# Tuning a minibinder against a Trp repressor family protein

The surface covered by this binder was a helical stretch near the target's C-terminus, rich in serines and basic side chains and ending in a phenylalanine, together with the tip of the N-terminus. The target is a Trp operon repressor family protein from the Terrabacteria group, possibly just one domain of it. The structures and outcomes described here all came from computer models, and none was measured in a lab.

Target sequence: MNPKLKTHDTDLLCEAILSLQTVDECYAFLEDILTISELQSIAQRLAVARMLDEGQTYDDIEKVTGASSATISRVKRCLSFGADGYRIVLDRTKK

Starting minibinder, 89 residues: SREEVKKILRRILRIVKFFEDILFNLMQEAKNGNPIALEIMKIIHILFGDDEDPDSVDNYESQQYTVTEILDTLYDIHEALENAIKALQ

The two are predicted to dock like this:
């Protein structure tokens, strides 16, 4: 883990996320702490990550998600050389 | 003119994407154990790293974070260029 991420406040944020027990609670918390634009951006990144993991092309990901090539490349870097956070979530939320 | 500015921005975007690809491939080669790639990662960390700890020079994890930060900056510039070009349409 990158040590620049770890602060008292980021620890508290992670604990707050872990306390959520239902999808309704997740929506309520996310609506309170994020703008609509911020929420849409992070949801888009997760959708991009899932499509990249499925082997889909940049063109198809752009068409489906609306993500820019910069966003897709940023998510691809995280999948390839990140902290495995996308991997953990994608495996646990597998359809 | 508008068209001349867009042309310049597109050329800069091509350069940014080129460096994105170079650094991504560098990280892949270093992960695969390529000794030249490992030396280049070390050199980049010496030149661009924020660490004041001399022991971090040989720490691969610290080297990887330095390259990751450069890549994230390139992705920010890439996004800003695409937005600027779009705004000039």
């Amino acid at each position: 883990m990158n040590p620049k991420l770890k602060t008292h406040d980021t620890d508290l944020l992670c604990e707050a996320i872990l306390s959520l027990q239902t999808v309704d609670e997740c929506y309520a918390f996310l609506e309170d702490i994020l703008t609509i634009s911020e929420l849409q951006s992070i949801a888009q990144r997760l959708a991009v990550a899932r499509m990249l993991d499925e082997g889909q092309t940049y063109d198809d990901i752009e068409k489906v998600t609306g993500a820019s090539s910069a966003t897709i490349s940023r998510v691809k870097r995280c999948l390839s050389f990140g902290a495995d956070g996308y991997r953990i979530v994608l495996d646990r939320t597998k359809k | 003119s508008r068209e001349e500015v867009k042309k310049i921005l597109r050329r800069i975007l091509r350069i940014v994407k080129f460096f994105e690809d170079i650094l991504f491939n560098l990280m892949q080669e270093a992960k695969n154990g390529n000794p030249i790639a490992l030396e280049i990662m070390k050199i980049i960390h010496i030149l661009f790293g924020d660490d004041e700890d001399p022991d971090s020079v040989d720490n691969y994890e610290s080297q990887q974070y330095t390259v990751t930060e450069i890549l994230d900056t390139l992705y920010d510039i890439h996004e800003a260029l695409e937005n600027a070009i779009k705004a000039l349409q």

The binder met the target with two helices. On helix 1, F24 lay across the target's K76, R77, S80 and F81, while M27, Q28 and K31 gathered around F81. Helix 3 ran from the target's N-terminus, past R77 and R74, to S68 and S69. Each design below added mutations to the running best, which at first was this starting sequence.

## 1. K17S and F24L

With K17S and F24L, the design ranked lower than the start. On helix 1, K17 had only grazed the target's S69, and serine made no lasting contact. Leucine at 24 kept R77 but let go of the target's K76, S80 and F81, probably because it covers less area than a ring. The binder's Y75 and H78 also lost contacts.

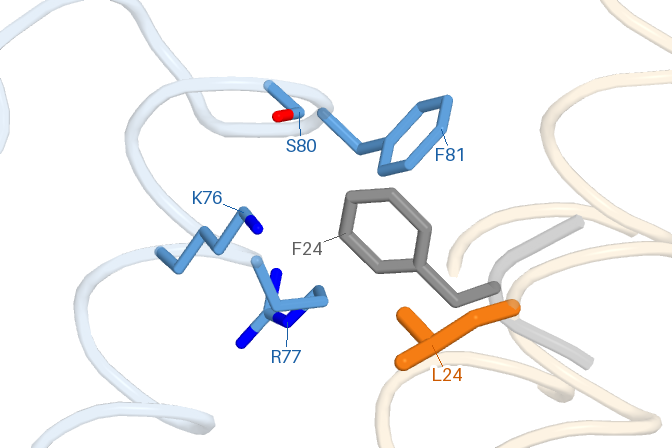
Binder mutation F24L beside target K76, R77, S80 and F81, with the old side chain in gray, the new one in orange and target residues in blue. Throughout, dashed lines are the polar contacts of just the one model drawn; some don't hold up in repeat predictions, and the text doesn't count them.

## 2. E61K and Y75H

The helix 3 pair E61K and Y75H ranked far lower, and the binder could no longer be placed reliably. E61 had made no stable contact, whereas Y75 had rested against the target's S73, R74 and R77 and hydrogen-bonded to the S73 backbone. That makes tyrosine's loss the likelier cause, though the mutations were not separated.

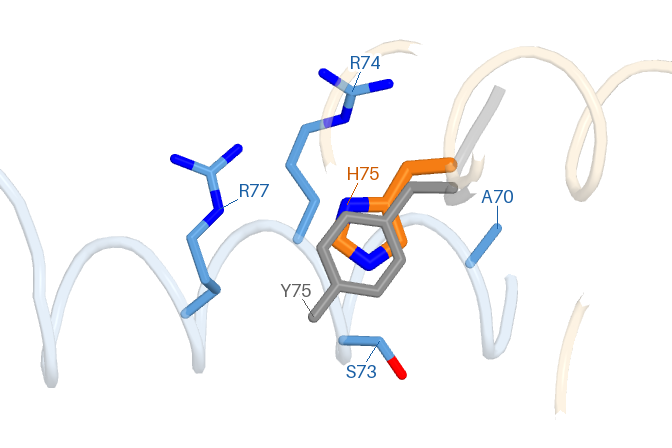
Y75H with target A70, S73, R74 and R77.

## 3. D50E and E79R

The modelled interface deteriorated with D50E and E79R. The longer acid at loop position 50 turned a faint contact with the target's K4 into a salt bridge. On helix 3, however, arginine gave up E79's hydrogen bond to target S68 and merely brushed A70, and binder D76 lost its salt bridge to R74. A positive charge may be unwelcome near this basic surface.

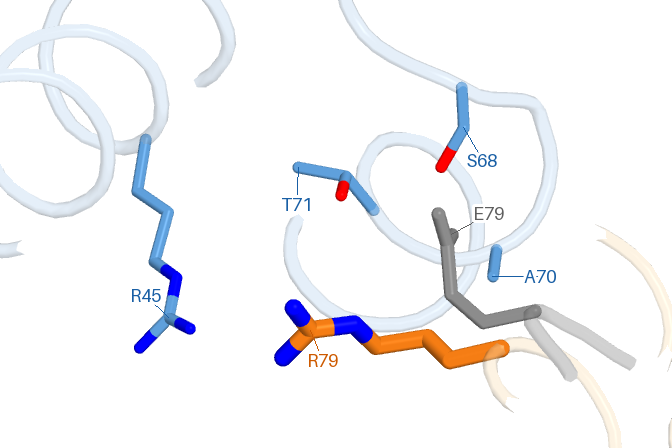
E79R near target R45, S68, A70 and T71.

## 4. E20D and Q28R

Combining E20D and Q28R on helix 1 gave a lower-ranked design. Aspartate just reached the target's S73, and arginine lay against F81 as glutamine had. The larger shifts came on helix 3: binder E69 gained contacts with the target's N-terminus, Y75 traded its hold on S73 for a hydrogen bond to R45, and T68 left R77. The helix may have settled less favorably.

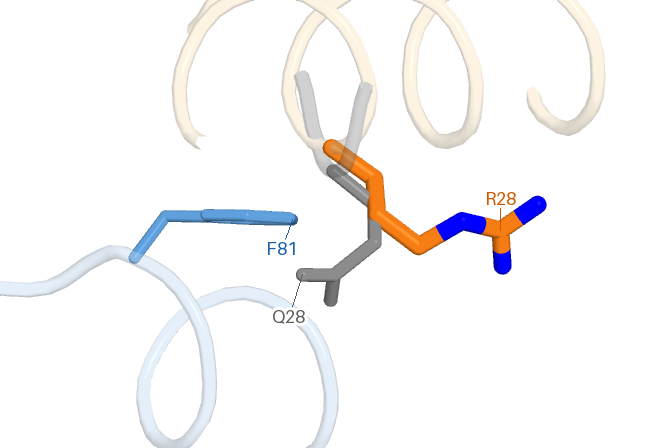
Q28R next to target F81.

## 5. S56E and L71M

S56E and L71M ranked higher and became the running best. Loop position 56 stayed clear of the target. On helix 3, methionine leaned on the target's R77 as leucine had, and its flexible chain may fit that arginine better. Binder E61 gained a hydrogen bond to the target's M1 backbone, while Q64 lost its bond to the F81 backbone. These contacts do not clearly explain the gain.

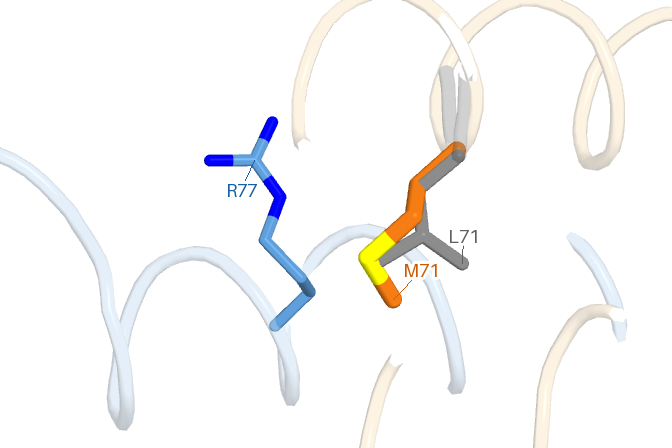
L71M against target R77.

## 6. M27L and T68F

The modelled interface improved with M27L and T68F, and both were carried forward. Leucine on helix 1 preserved methionine's contact with the target's F81. On helix 3, threonine had touched only R77, but phenylalanine reached F81 too. An aromatic ring can lie against both an arginine and another ring, a plausible source of the gain, although leucine may have contributed.

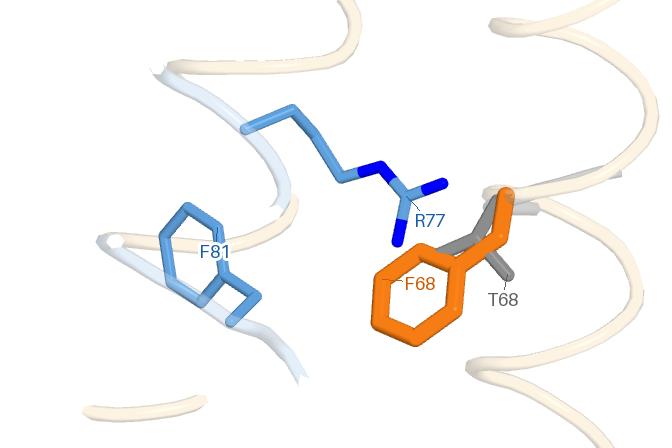
T68F with target R77 and F81.

## 7. E20K and E82K

Two charge reversals, E20K and E82K, ranked far lower than the running best. Position 20 still skimmed the target's S73, and position 82, late in helix 3, still hydrogen-bonded to S69. Despite some gains elsewhere, binder H78 lost S69 and Y75 lost R77. Swapping acids for lysines may have worsened the electrostatic match to this basic patch.

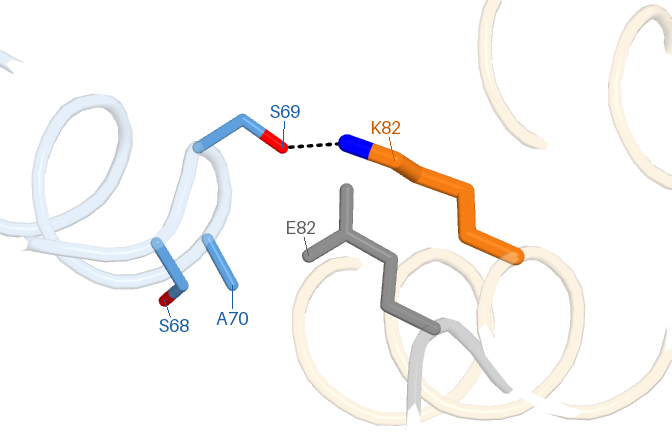
E82K beside target S68, S69 and A70.

## 8. F24E and Q28K

The design carrying F24E and Q28K ranked lower. Glutamate formed a salt bridge with the target's K76 but surrendered the ring's broad contact with R77, S80 and F81. Lysine at 28 also drew back from F81. The charge pair apparently could not make up for the lost packing.

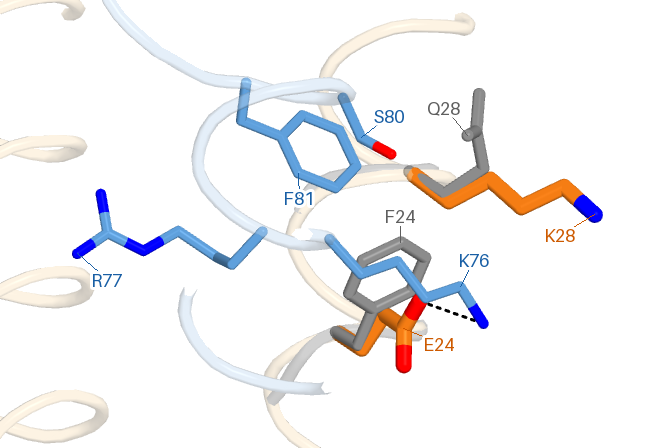
F24E and Q28K with target K76, R77, S80 and F81.

## 9. F24H and Y65A

With F24H and Y65A, the modelled interface deteriorated sharply. Histidine held the target's K76 and F81 but not R77 or S80. On helix 3, Y65 had covered the target's M1, N2 and P3 and hydrogen-bonded to the backbone there, while alanine scarcely reached N2. Two patches thinned at once, and a new hydrogen bond from the binder's F68 backbone to R77 did not compensate.

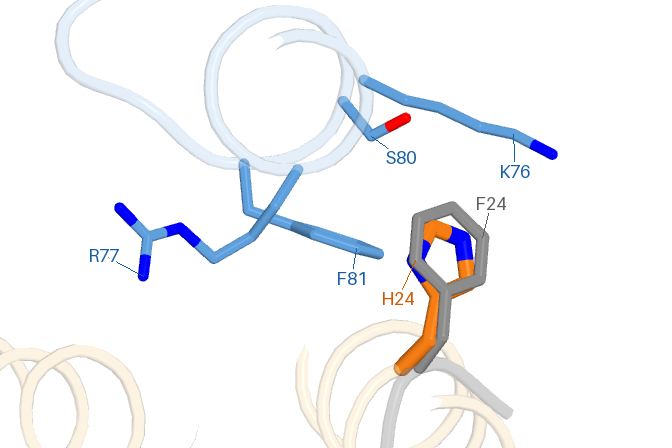
F24H facing target K76, R77, S80 and F81.

## 10. K17Q and Q28L

K17Q and Q28L left the ranking essentially unchanged, and neither was kept. Glutamine at 17 was as marginal to the target's S69 as lysine had been, and leucine at 28 took over the contact with F81. Both helix 1 positions seemed to have some latitude.

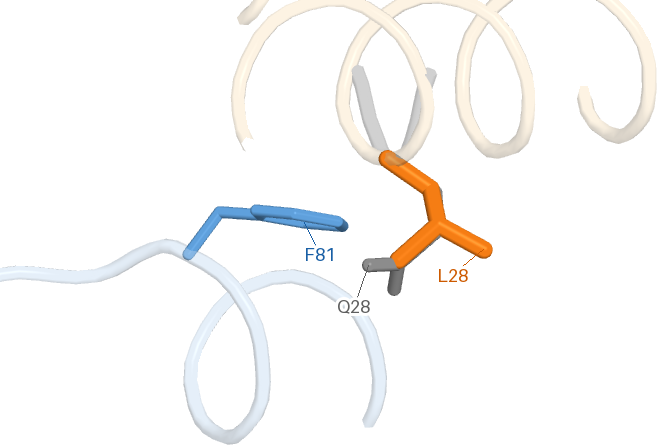
Q28L alongside target F81.

## 11. E61I and Q64K

Introducing E61I and Q64K on helix 3 produced a higher-ranked design, the new running best. Isoleucine lost the hydrogen bond to the target's M1 backbone, and binder Y65 loosened its hold nearby. But where Q64 no longer had a stable contact, lysine hydrogen-bonded to the backbone of target F81 and G82.

Free carbonyls at the end of a helix suit a positive amine, which may explain the gain, though Q64K was never tried alone. Binder K31 also bonded to the S80 backbone, and F68 added contact with G82 and a backbone hydrogen bond to R77.

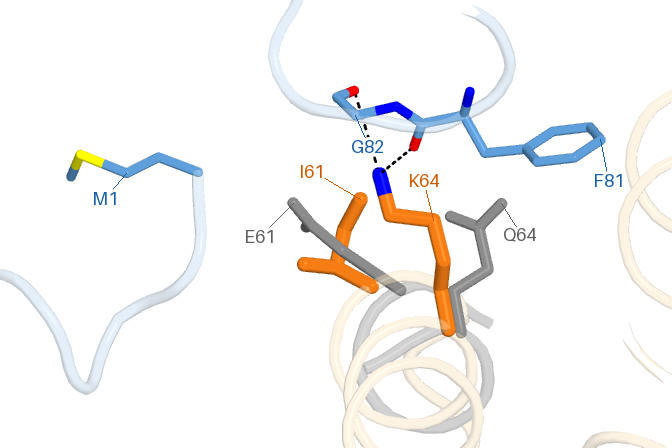
Q64K and E61I with target M1, F81 and G82.

## 12. F24S and M71Y

F24S with M71Y ranked far lower, leaving no trustworthy model of the complex. Both original residues had bordered the target's R77, and F24 had also covered K76, S80 and F81. Serine may have left a gap, tyrosine may have crowded the arginine, or both.

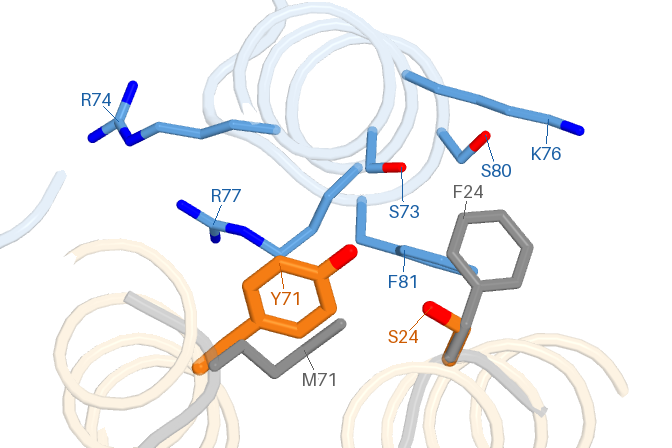
F24S and M71Y with target S73, R74, K76, R77, S80 and F81.

## 13. K64L and E82H

The modelled interface deteriorated under K64L and E82H. Leucine has no side-chain donor, so the hydrogen bonds to the target's F81 and G82 backbone disappeared. Histidine dropped E82's bond to target S69. Polar anchors were lost toward both ends of helix 3, and either loss could have mattered.

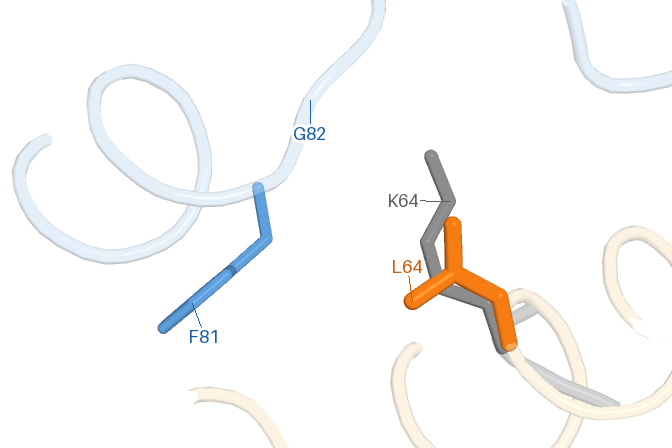
K64L near target F81 and G82.

## 14. Y65F and D76E

Y65F and D76E, both conservative mutations, ranked lower. Without the hydroxyl, the ring at 65 kept the target's N2 but lost M1. Glutamate at 76 failed to maintain aspartate's salt bridge with R74, suggesting that length mattered as well as charge. Target R77 gained contact with binder L27 but lost Y75.

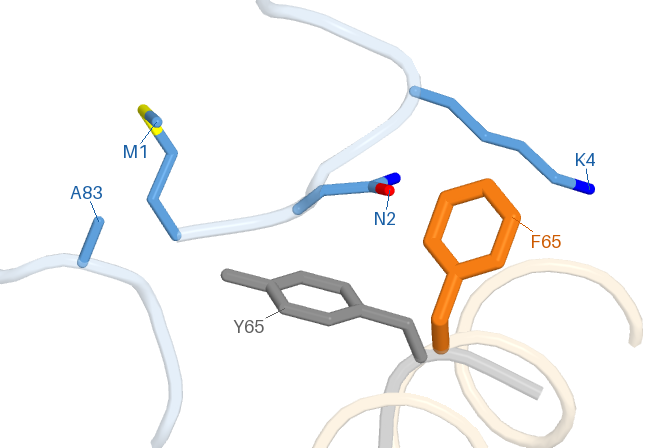
Y65F with target M1, N2, K4 and A83.

## 15. Y75F and E79P

The ranking fell a long way with Y75F and E79P. Phenylalanine still lay against the target's S73, R74 and R77, but could not hydrogen-bond to the S73 backbone. Proline removed the bond to S68, and binder H78 and E82 both released S69. Proline disrupts helical hydrogen bonding, so it may have distorted this end of helix 3.

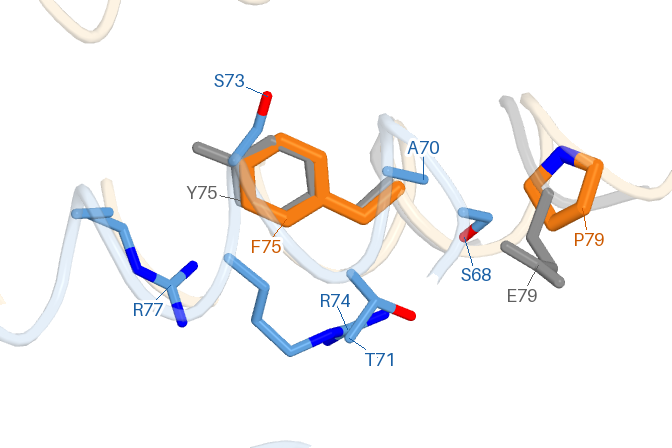
Y75F and E79P with target S68, A70, T71, S73, R74 and R77.

## 16. Q28V and Y75L

Q28V and Y75L together ranked lower. Valine retained the contact with the target's F81. Leucine at 75 touched A70 and R74, but lost R77, S73 and the backbone hydrogen bond. A short aliphatic side chain seemed a poor substitute for tyrosine's reach and hydroxyl.

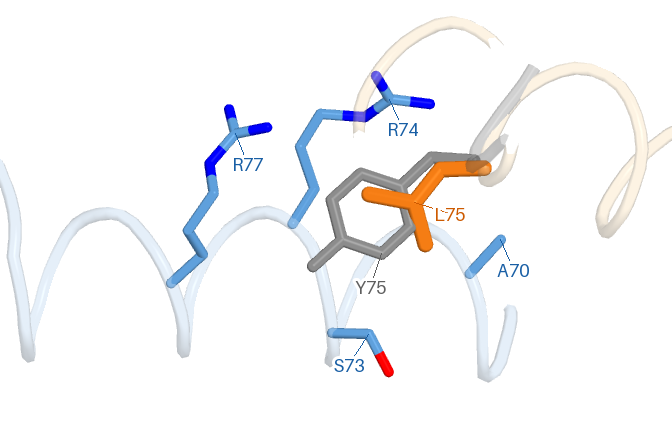
Y75L among target A70, S73, R74 and R77.

## 17. L27I and K64R

After L27I and K64R, the modelled interface deteriorated. Isoleucine still met the target's F81, but arginine did not reproduce lysine's hydrogen bonds to the F81 and G82 backbone. Binder K31 also lost its bond to S80, and F68 left G82. Positive charge alone appeared insufficient at 64, where lysine's compact tip may fit better.

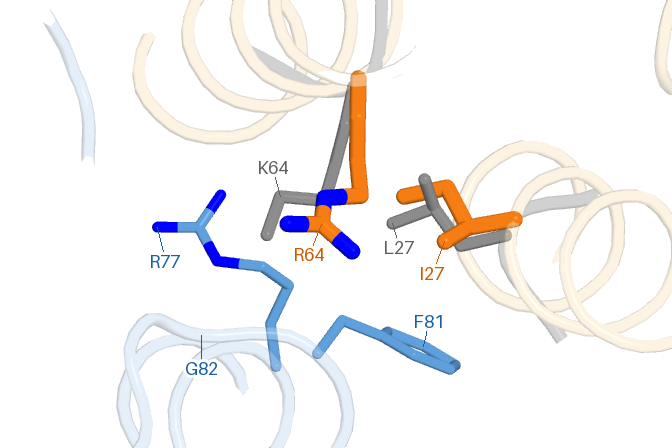
L27I and K64R with target R77, F81 and G82.

## 18. M71F and Y75H

The combination of M71F and Y75H ranked far lower. Phenylalanine stayed against the target's R77, and histidine still touched S73, R74 and R77, but without the hydrogen bond to S73. Binder E79 gained contact with A70, while F68 lost its backbone bond to R77. The missing bonds or a rigid ring at 71 could be responsible.

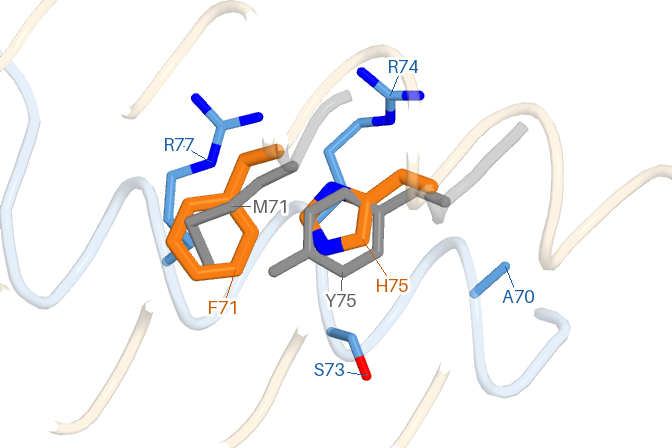
Y75H and M71F with target A70, S73, R74 and R77.

## 19. E20P and Y65H

E20P and Y65H made the modelled interface deteriorate greatly. Proline lost a faint contact with the target's S73 and may have bent helix 1, while histidine kept N2 but not M1. Losses spread along helix 3, where binder K64 released target G82, Y75 released R77 and E82 released S69.

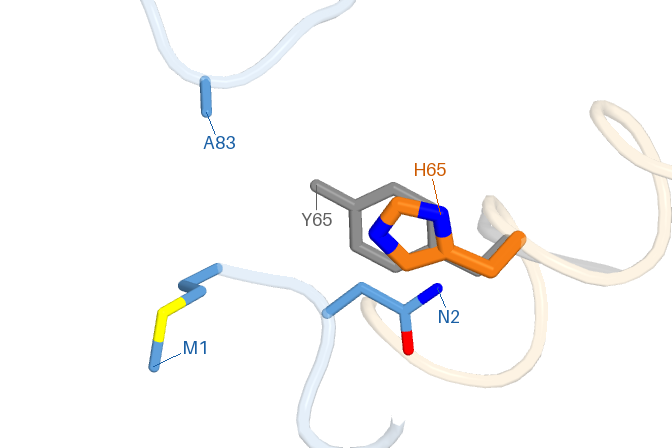
Y65H beside target M1, N2 and A83.

## The overall best

Design 11 finished on top, carrying M27L, S56E, E61I, Q64K, T68F and L71M. It ranked far higher than the start, and its interface was predicted with confidence.

Final sequence: SREEVKKILRRILRIVKFFEDILFNLLQEAKNGNPIALEIMKIIHILFGDDEDPDEVDNYISQKYTVFEIMDTLYDIHEALENAIKALQ

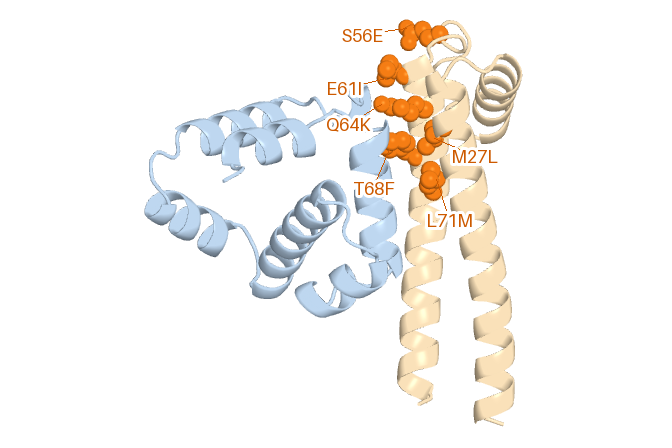
The whole final complex, with the target in pale blue, the binder in pale orange and side chains that differ from the start as orange spheres.

## What this target wants

Because mutations came in pairs, preferences at individual positions remain inferences. The predictions favored a nonpolar cover over the target's R77 and F81: phenylalanines at binder positions 24 and 68, leucine at 27 and methionine at 71. They also favored tyrosine at 75, combining ring contact with a hydrogen bond to the target's S73 backbone, and tyrosine at 65 against the N-terminus. Every design that replaced F24, Y65 or Y75 ranked lower.

Around that core, the models favored lysine at 64 for the backbone of target F81 and G82. The best design also kept binder D72 and D76 paired with the target's arginines, D50 and E69 with K4, and H78, E79 and E82 hydrogen-bonded to S68 or S69.

The predictions argued against prolines in the contacting helices, aromatic rings at 71, and positive charges in place of the acids at 20, 79 and 82. Even near matches, such as arginine at 64 or glutamate at 76, lost their predicted bonds, so the models favored side chains with the right shape and length as well as the right charge.